# Side-chain preferences at a nanobody interface with a bacterial cystatin domain

## The target and its site

The target is a cystatin domain-containing protein from Pseudomonadota, and the sequence used may be just one domain of it. Its site is formed mostly by strands, and the binder is a nanobody (VHH).

Target sequence: MATQLAGGWTPFHDLDATDKSLFETVVGRLLGVHYTPLFVATQVVNGTNYSFLTKAVAVYPEAPTKIVKVYVYQPLKGDTHITAFEDVPPQHTTHTS

Starting nanobody: QVQLVESGGGLVQTGGSLRLSCAASGRTSSIKVMGWFRQAPGKEREFVSSIIWSLGATFYANSVKGRFTISRDNAKNTVYLQMNSLKAEDTAVYYCAARNTMRVFDEYNQEADYWGQGTQVTVSS

Here is the predicted structure of the unmutated complex.
Amino acid sequence: MATQLAGGWTPFHDLDATDKSLFETVVGRLLGVHYTPLFVATQVVNGTNYSFLTKAVAVYPEAPTKIVKVYVYQPLKGDTHITAFEDVPPQHTTHTS
Amino acid sequence: QVQLVESGGGLVQTGGSLRLSCAASGRTSSIKVMGWFRQAPGKEREFVSSIIWSLGATFYANSVKGRFTISRDNAKNTVYLQMNSLKAEDTAVYYCAARNTMRVFDEYNQEADYWGQGTQVTVSS
């Protein structure tokens, strides 16, 4: 059963143990905000790109909850690292052109 | 467009502290990431610290982690770099940088849409 096209993103799905470990190592070390991964998508490149749909809560009282995508790149050689964040719009889609 | 103006540089003794400021003006609503880079004489410019504006997530070069703290003041469109336990190797021109996307500044991604003119920091023994 093929679920991933070369160069394409998978649908968002549940994190497996490897995804959870990668997230903890790379994103869990960030200070000031607690990030909880909700779902993940992957893209095969020269290495692997990850897009984690996450809940982000700053570590201060009454901090609001934000939903963001966290992009992580795992190269074939070298360190896995965060490449970007992306806001998830709360109630507007991008399809209105 | 966006203009970035650094301030707060100067001469400080080893072990001392200094606080840099970078005020953004112009179309500041487009700014998603701000950060600090530095360039010592005869060396390439290197990443120091950055912050994702909307999230407050912070990133630090290993050489400054635990000694430097980046912070922001949303009302003033200003980022700060608190530099503690300064060492001679921290001597450099410090540049403020900004990016219109939420791509992070770090040792892997150092391209910016806007740069300041820099402020000199000199650490003497």
């Amino acid at each position: 059963m093929a679920t991933q096209l070369a160069g394409g993103w998978t649908p968002f799905h549940d994190l497996d143990a490897t995804d959870k470990s990668l997230f903890e190592t790379v994103v869990g070390r960030l200070l000031g905000v607690h990030y909880t991964p909700l779902f993940v998508a992957t893209q095969v490149v020269n290495g692997t790109n990850y897009s984690f749909l996450t809940k982000a809560v700053a570590v201060y009282p009454e901090a609001p909850t934000k939903i963001v995508k966290v992009y992580v790149y795992q190269p074939l050689k070298g360190d896995t690292h965060i490449t970007a964040f992306e806001d998830v719009p709360p109630q507007h889609t991008t399809h209105t052109s | 467009q966006v203009q970035l103006v650094e301030s707060g540089g100067g001469l400080v003794q080893t072990g001392g502290s200094l606080r840099l400021s970078c005020a953004a003006s112009g179309r500041t609503s487009s700014i998603k990431v701000m950060g600090w880079f530095r360039q010592a004489p005869g060396k390439e410019r290197e990443f120091v610290s950055s912050i994702i504006w909307s999230l407050g997530a912070t990133f630090y070069a290993n050489s400054v982690k635990g000694r430097f703290t980046i912070s922001r003041d949303n009302a003033k469109n200003t980022v700060y770099l608190q530099m503690n336990s300064l060492k001679a190797e921290d001597t450099a021109v410090y540049y403020c940088a900004a990016r219109n996307t939420m791509r992070v500044f770090d040792e892997y991604n150092q391209e910016a849409d806007y740069w300041g003119q820099g402020t000199q920091v000199t650490v003497s023994s």

Numbering is sequential along each chain and follows no antibody scheme. The site comprises target strand residues V33, Y35, K66, V68, H81 to F85 and D87, with loop residues L30, G32 and D79. All structures and changes in binding described here are computational predictions, not experimental observations.

In the starting design, the nanobody's CDR2 loop sets I52, L55 and F59 against target F85. In CDR3, M102 and V104 form backbone-to-backbone hydrogen bonds with target F85 and T83, respectively. Each design is made from and compared with the reference, meaning the best design so far, and its mutations are kept only if it becomes the new reference.

## The loops facing target H81, Y35 and T83

The first design changes Y to N at position 108 in CDR3, where the tyrosine hydrogen-bonds to target D79 and lies against target H81. The modelled interface deteriorates, and the nanobody can no longer be placed reliably. Asparagine can form hydrogen bonds, but it probably lacks the reach and flat surface that tyrosine offers these residues.

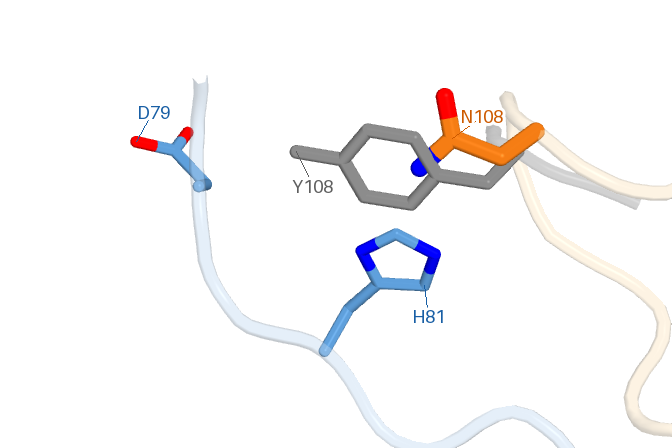
Y to N at position 108 is shown near target D79 and H81, with the old side chain gray, the new one orange and target residues blue. Dashes in these pictures mark polar contacts in a single prediction; the description keeps to bonds found in a majority of the models.

The next design combines S to D at position 54 with Y to F at position 108. The backbone of S54 hydrogen-bonds to target K66, while Y108 meets target D79 and H81. The result is a deterioration of the modelled interface, with no dependable binding geometry. Phenylalanine lacks the hydroxyl that could bond to D79, but the added charge in CDR2 may also be responsible.

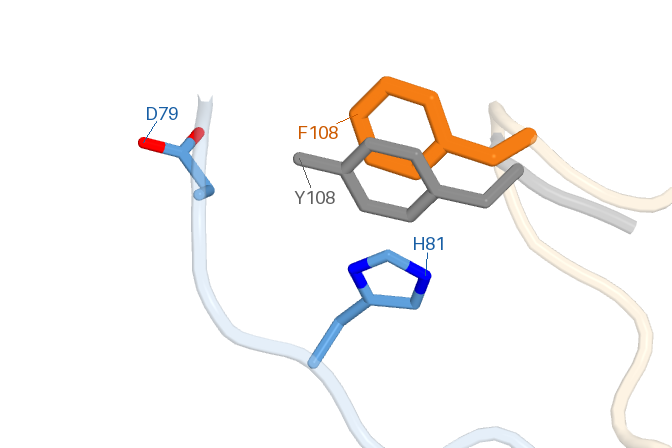
Y to F at position 108 is overlaid on the reference pose beside target D79 and H81.

Another design replaces A with D at position 57, a CDR2 alanine that only grazes target Y35 and F85. The modelled interface improves greatly, and this design becomes the reference. D57 hydrogen-bonds to target Y35 and rests against both that tyrosine and target V33. The longer side chain probably fills an underused space while giving the tyrosine hydroxyl a good acceptor.

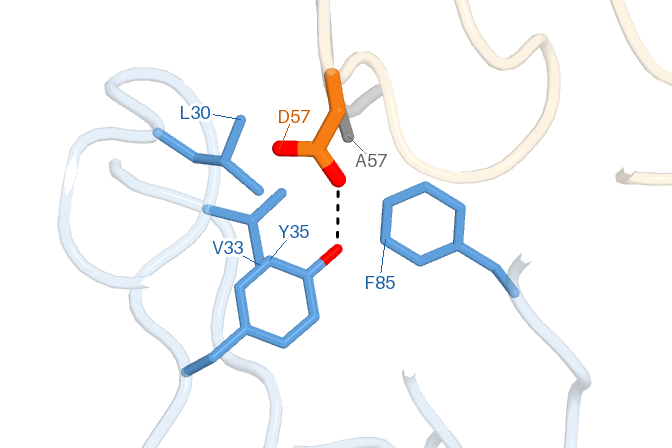
A to D at position 57 is shown among target L30, V33, Y35 and F85.

V to T at position 33 is then paired with D to P at position 57. The nanobody's own V33, in CDR1, has no persistent target contact, whereas D57 engages target V33 and Y35. The modelled interface deteriorates. T33 stays off the target, P57 touches target Y35 and F85, and binder M102 gains contact with target E86. Proline cannot keep the hydrogen bond to Y35, a plausible cost, although the CDR1 mutation may contribute.

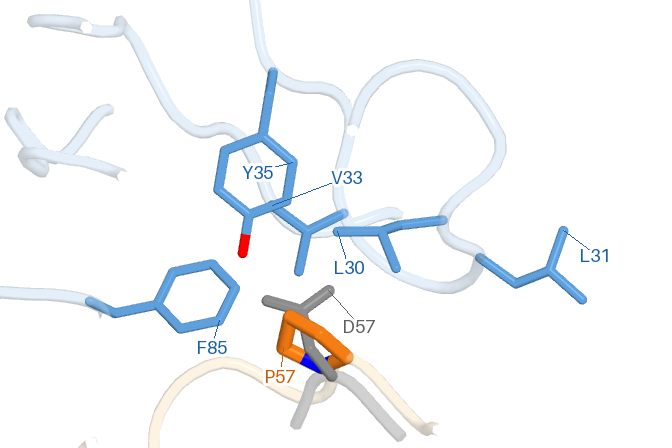
D to P at position 57 appears with target L30, L31, V33, Y35 and F85.

Two CDR3 arginines change together, R to L at position 99 and R to K at position 103. R99 makes no lasting contact with the target, and R103 only brushes target T83 and A84. The modelled interface improves, and both mutations join D57 in the reference. L99 remains out of contact and K103 touches the same residues just as lightly, so the contacts do not explain the gain. An effect on loop shape is possible.

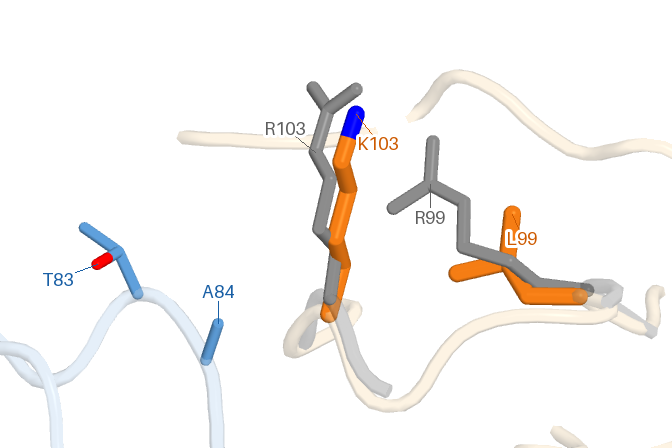
R to K at position 103 and R to L at position 99 are shown with target T83 and A84.

## CDR2 and the patch around target F85

One design makes S to A at position 54 and L to Y at position 55. In the current reference S54 has only a glancing contact with target K66, and L55 sits against target V68 and F85. The modelled interface deteriorates sharply. A54 has no stable contact, while Y55 keeps the leucine's partners and adds a hydrogen bond to target D87. The ring may fit poorly, or the serine may have supported the CDR2 turn.

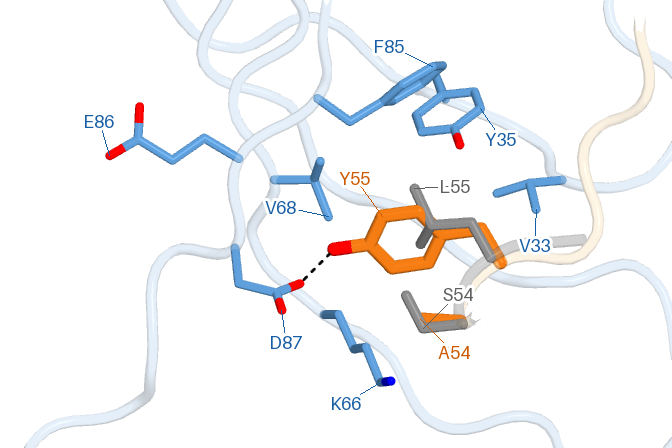
L to Y at position 55 and S to A at position 54 face target residues including K66, V68, F85 and D87.

L to V at position 55 comes next, with F to Y at position 59. L55 covers target V68 and F85, and F59 nestles among target L30, I82 and F85. A large deterioration of the modelled interface follows, leaving the nanobody's placement uncertain. Valine may be too short for its patch, and tyrosine may push a hydroxyl into nonpolar surroundings, but the two effects cannot be separated.

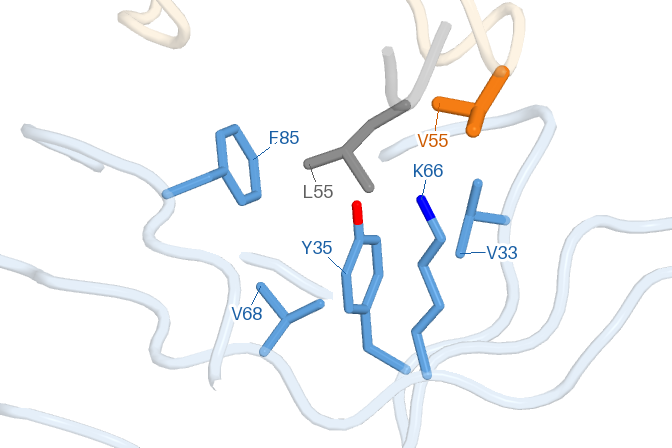
L to V at position 55 is drawn with target V33, Y35, K66, V68 and F85.

The following design carries T to I at position 58 and F to S at position 59. T58 merely skims target L30, while F59 contacts target L30, I82 and F85. Here the modelled interface deteriorates greatly, and no trustworthy arrangement emerges. A small polar serine probably leaves the hydrophobic patch uncovered, though the isoleucine may share the blame.

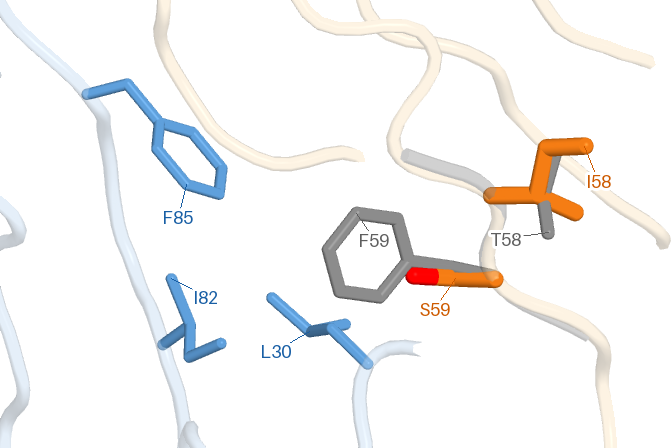
F to S at position 59 and T to I at position 58 are superimposed on the reference pose near target L30, I82 and F85.

A single mutation, I to F at position 52, alters a side chain that leans on target F85. The modelled interface deteriorates markedly. F52 still touches F85, so the contacts alone give no explanation. One possibility is that the rigid ring crowds the other binder side chains gathered around that residue.

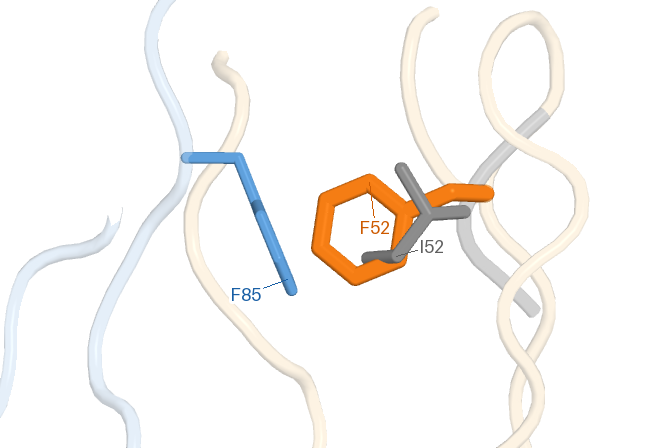
I to F at position 52 is shown next to target F85.

F to G at position 59 is tested alone, at the ring that meets target L30, I82 and F85. The deterioration in the modelled interface is large, and the complex has no well-defined geometry. This design isolates the importance of F59. Glycine removes its nonpolar surface and may also loosen the backbone.

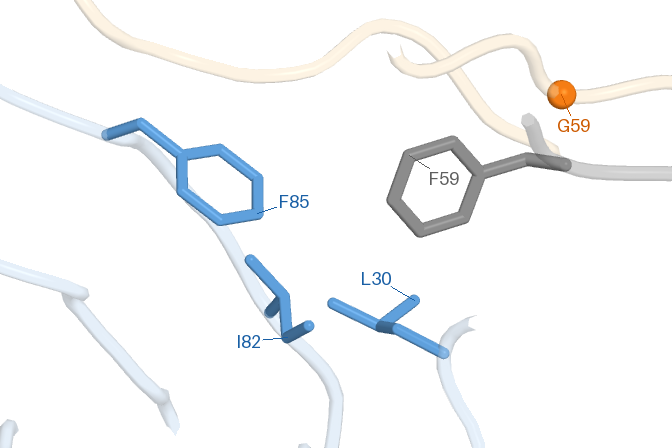
F to G at position 59 is seen against target L30, I82 and F85.

Another single mutation is L to W at position 55, where leucine contacts target V68 and F85. The modelled interface deteriorates steeply, even though W55 retains both partners, reaches target V33 and hydrogen-bonds to target Y35. The contacts do not account for this result. As with tyrosine here, a bulky ring may gain new partners at the expense of the overall fit.

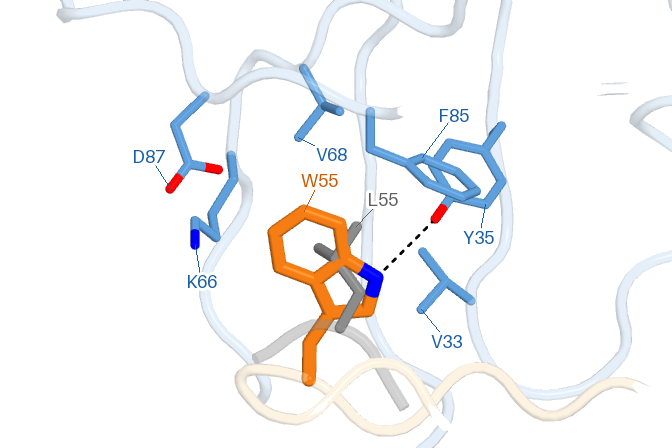
L to W at position 55 is shown with target residues including V33, Y35, V68 and F85.

## CDR3 and CDR2 across the target strands

D to R at position 57 is combined with Y to H at position 108. In this reference D57 hydrogen-bonds to target Y35 and touches target L30, V33, Y35 and F85, while Y108 rests on target H81. The modelled interface deteriorates severely, with no reliable placement of the binder. Arginine reverses the charge and is probably too long for the aspartate's space, and histidine may cover H81 less well.

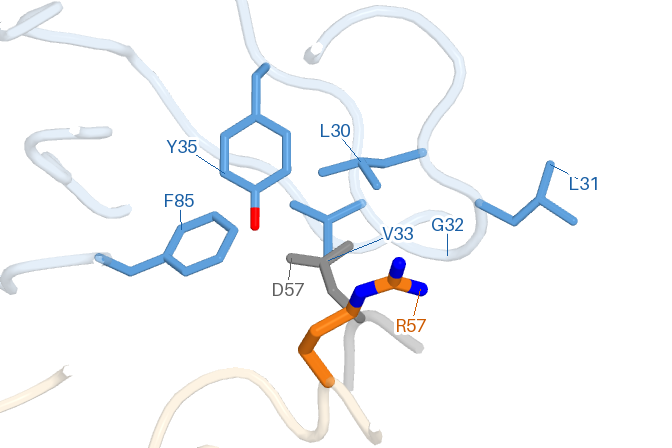
D to R at position 57 appears among target residues including L30, V33, Y35 and F85.

Within CDR3, M to S at position 102 accompanies Y to D at position 108. M102 pairs its backbone with target F85 and lies against target F85 and E86, and Y108 contacts target H81. This pair brings a large deterioration of the modelled interface and leaves the binding mode unresolved. Both mutations remove packing surface, and D108 might also be repelled by target D79.

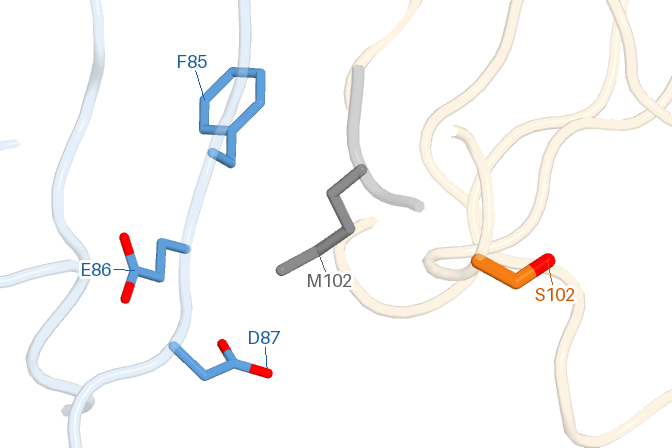
M to S at position 102 is laid onto the reference pose beside target F85, E86 and D87.

The next design has F to I at position 59 and M to F at position 102. F59 spans target L30, I82 and F85, while M102 contacts target F85 and E86. The modelled interface deteriorates greatly. I59 retains only L30, whereas F102 keeps the methionine's contacts and backbone bond and extends to target D87.

Elsewhere, binder L55 leaves target V68 and F85 for K66, and binder V104 loses its backbone bond to target T83. The backbones of binder T58 and Y60 form new hydrogen bonds to target L31 and R29, respectively. Such widespread changes suggest that the nanobody shifts into a less favorable position.

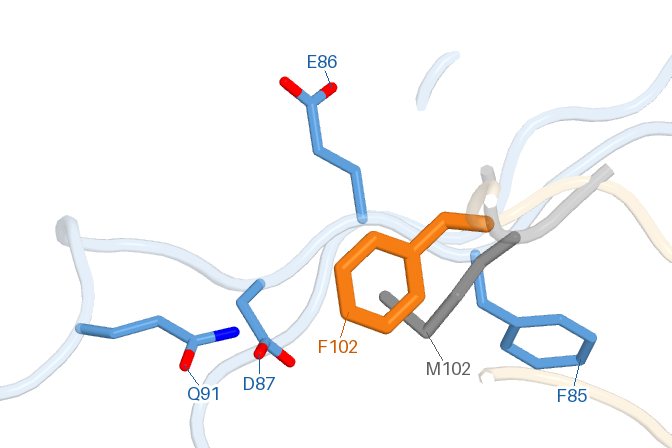
M to F at position 102 is drawn with target F85, E86, D87 and Q91.

F to L at position 105 and E to K at position 111 alter CDR3 residues that have no sustained contact with the target. The modelled interface improves, and the reference takes on both mutations. Neither new residue engages the target steadily, so direct contacts offer no explanation. A change in loop conformation or overall charge could be involved, and neither mutation can be credited alone.

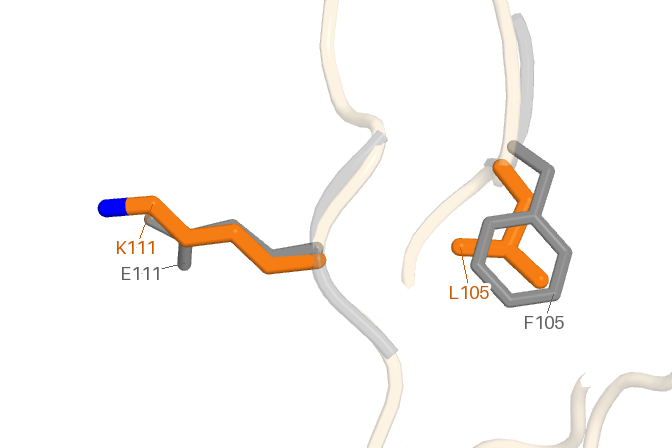
F to L at position 105 and E to K at position 111 are shown with no target residue near enough to draw.

On this reference, L to N at position 55 is made together with Y to F at position 108. The leucine meets target V68 and F85, and the tyrosine meets target H81. The modelled interface deteriorates strongly, and the nanobody's position becomes uncertain. Asparagine is close to leucine in size, but its polar amide probably suits that patch poorly. The missing hydroxyl at position 108 may add to the loss.

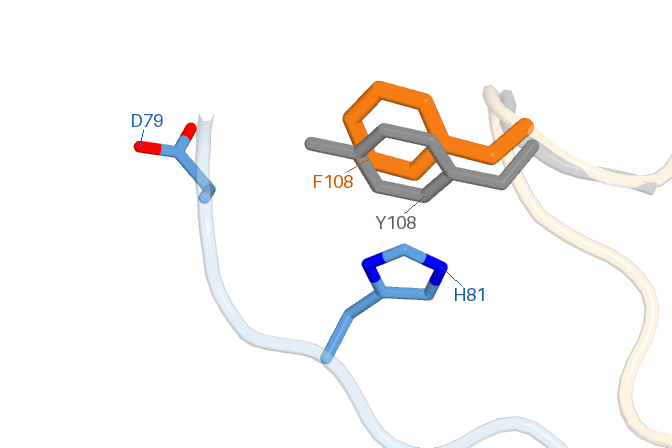
Y to F at position 108 is placed on the reference pose near target D79 and H81.

D to S at position 57 is paired with V to K at position 104. D57 bonds to target Y35 and touches Y35 and F85, while V104 lies along target I82, T83 and F85. There is a large deterioration in the modelled interface. S57 keeps the Y35 hydrogen bond without the packing, and K104 keeps its backbone bond and other contacts but loses F85. Binder S54 gains a backbone bond to target K66, and binder M102 reaches target D87. Preserved hydrogen bonds apparently cannot offset weaker packing or a charge beside the nonpolar patch.

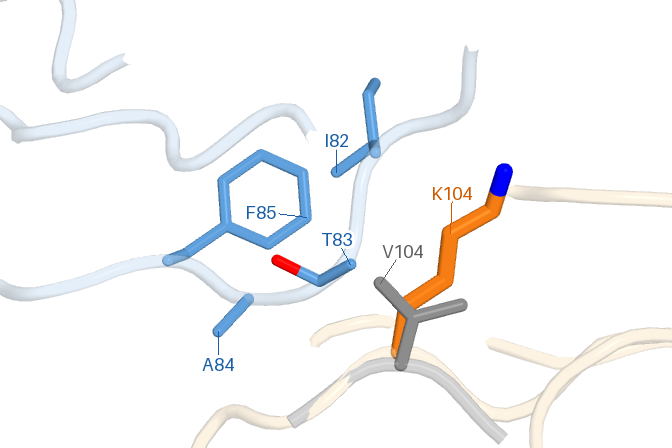
V to K at position 104 is shown along target I82, T83, A84 and F85.

A further design introduces T to W at position 58 and V to L at position 104. T58 now has no regular target contact, and V104 touches target I82, T83 and F85. The modelled interface deteriorates heavily. W58 settles against target L31 and G32, while L104 keeps the backbone bond to T83 but packs only against I82. Binder D57 trades its packing with target Y35 for contact with target G32 and a hydrogen bond to that backbone, and binder M102 reaches target D87. Either larger side chain could be displacing the loops.

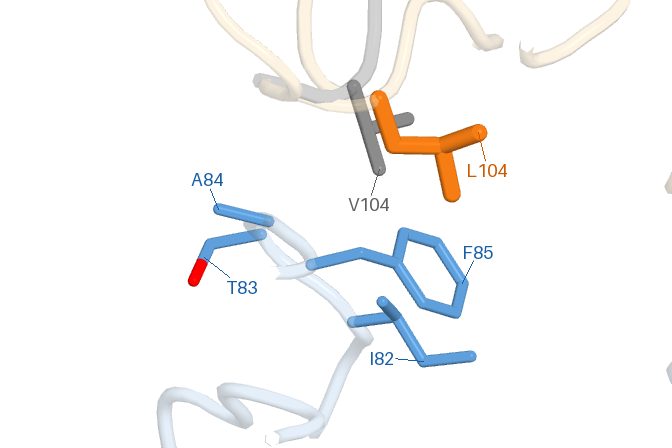
V to L at position 104 appears beside target I82, T83, A84 and F85.

## The interface as a whole

The best design carries A to D at position 57, R to L at position 99, R to K at position 103, F to L at position 105 and E to K at position 111. Its modelled interface improves greatly on the starting one and is predicted with confidence.

Final nanobody: QVQLVESGGGLVQTGGSLRLSCAASGRTSSIKVMGWFRQAPGKEREFVSSIIWSLGDTFYANSVKGRFTISRDNAKNTVYLQMNSLKAEDTAVYYCAALNTMKVLDEYNQKADYWGQGTQVTVSS

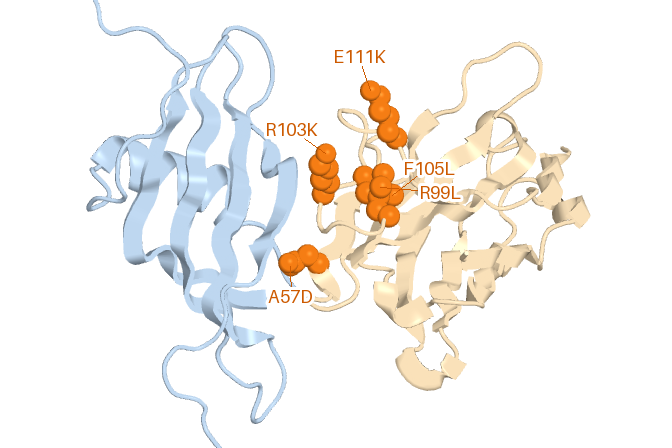
The whole final complex is shown with the target pale blue, the binder pale orange and the side chains that differ from the start as orange spheres.

The predictions favor a binder that surrounds target F85 with closely fitting nonpolar side chains: medium-sized aliphatic I52 and L55, aromatic F59, flexible M102 and compact V104. The last two also pair their backbones with the target strand, although their side chains are varied only alongside other mutations. Around this core, the predictions favor aspartate at position 57, which both touches and hydrogen-bonds to target Y35, and tyrosine at position 108 against target H81. CDR3 positions with little or no target contact offer room for further predicted gains.

The changes to avoid are large rings at positions 52 and 55, loss of the ring at position 59 and a small polar residue at position 108. Designs that replace D57 or lengthen V104 also fare poorly, though each carries a second mutation. In these models, an added hydrogen bond or contact does not by itself make a better interface.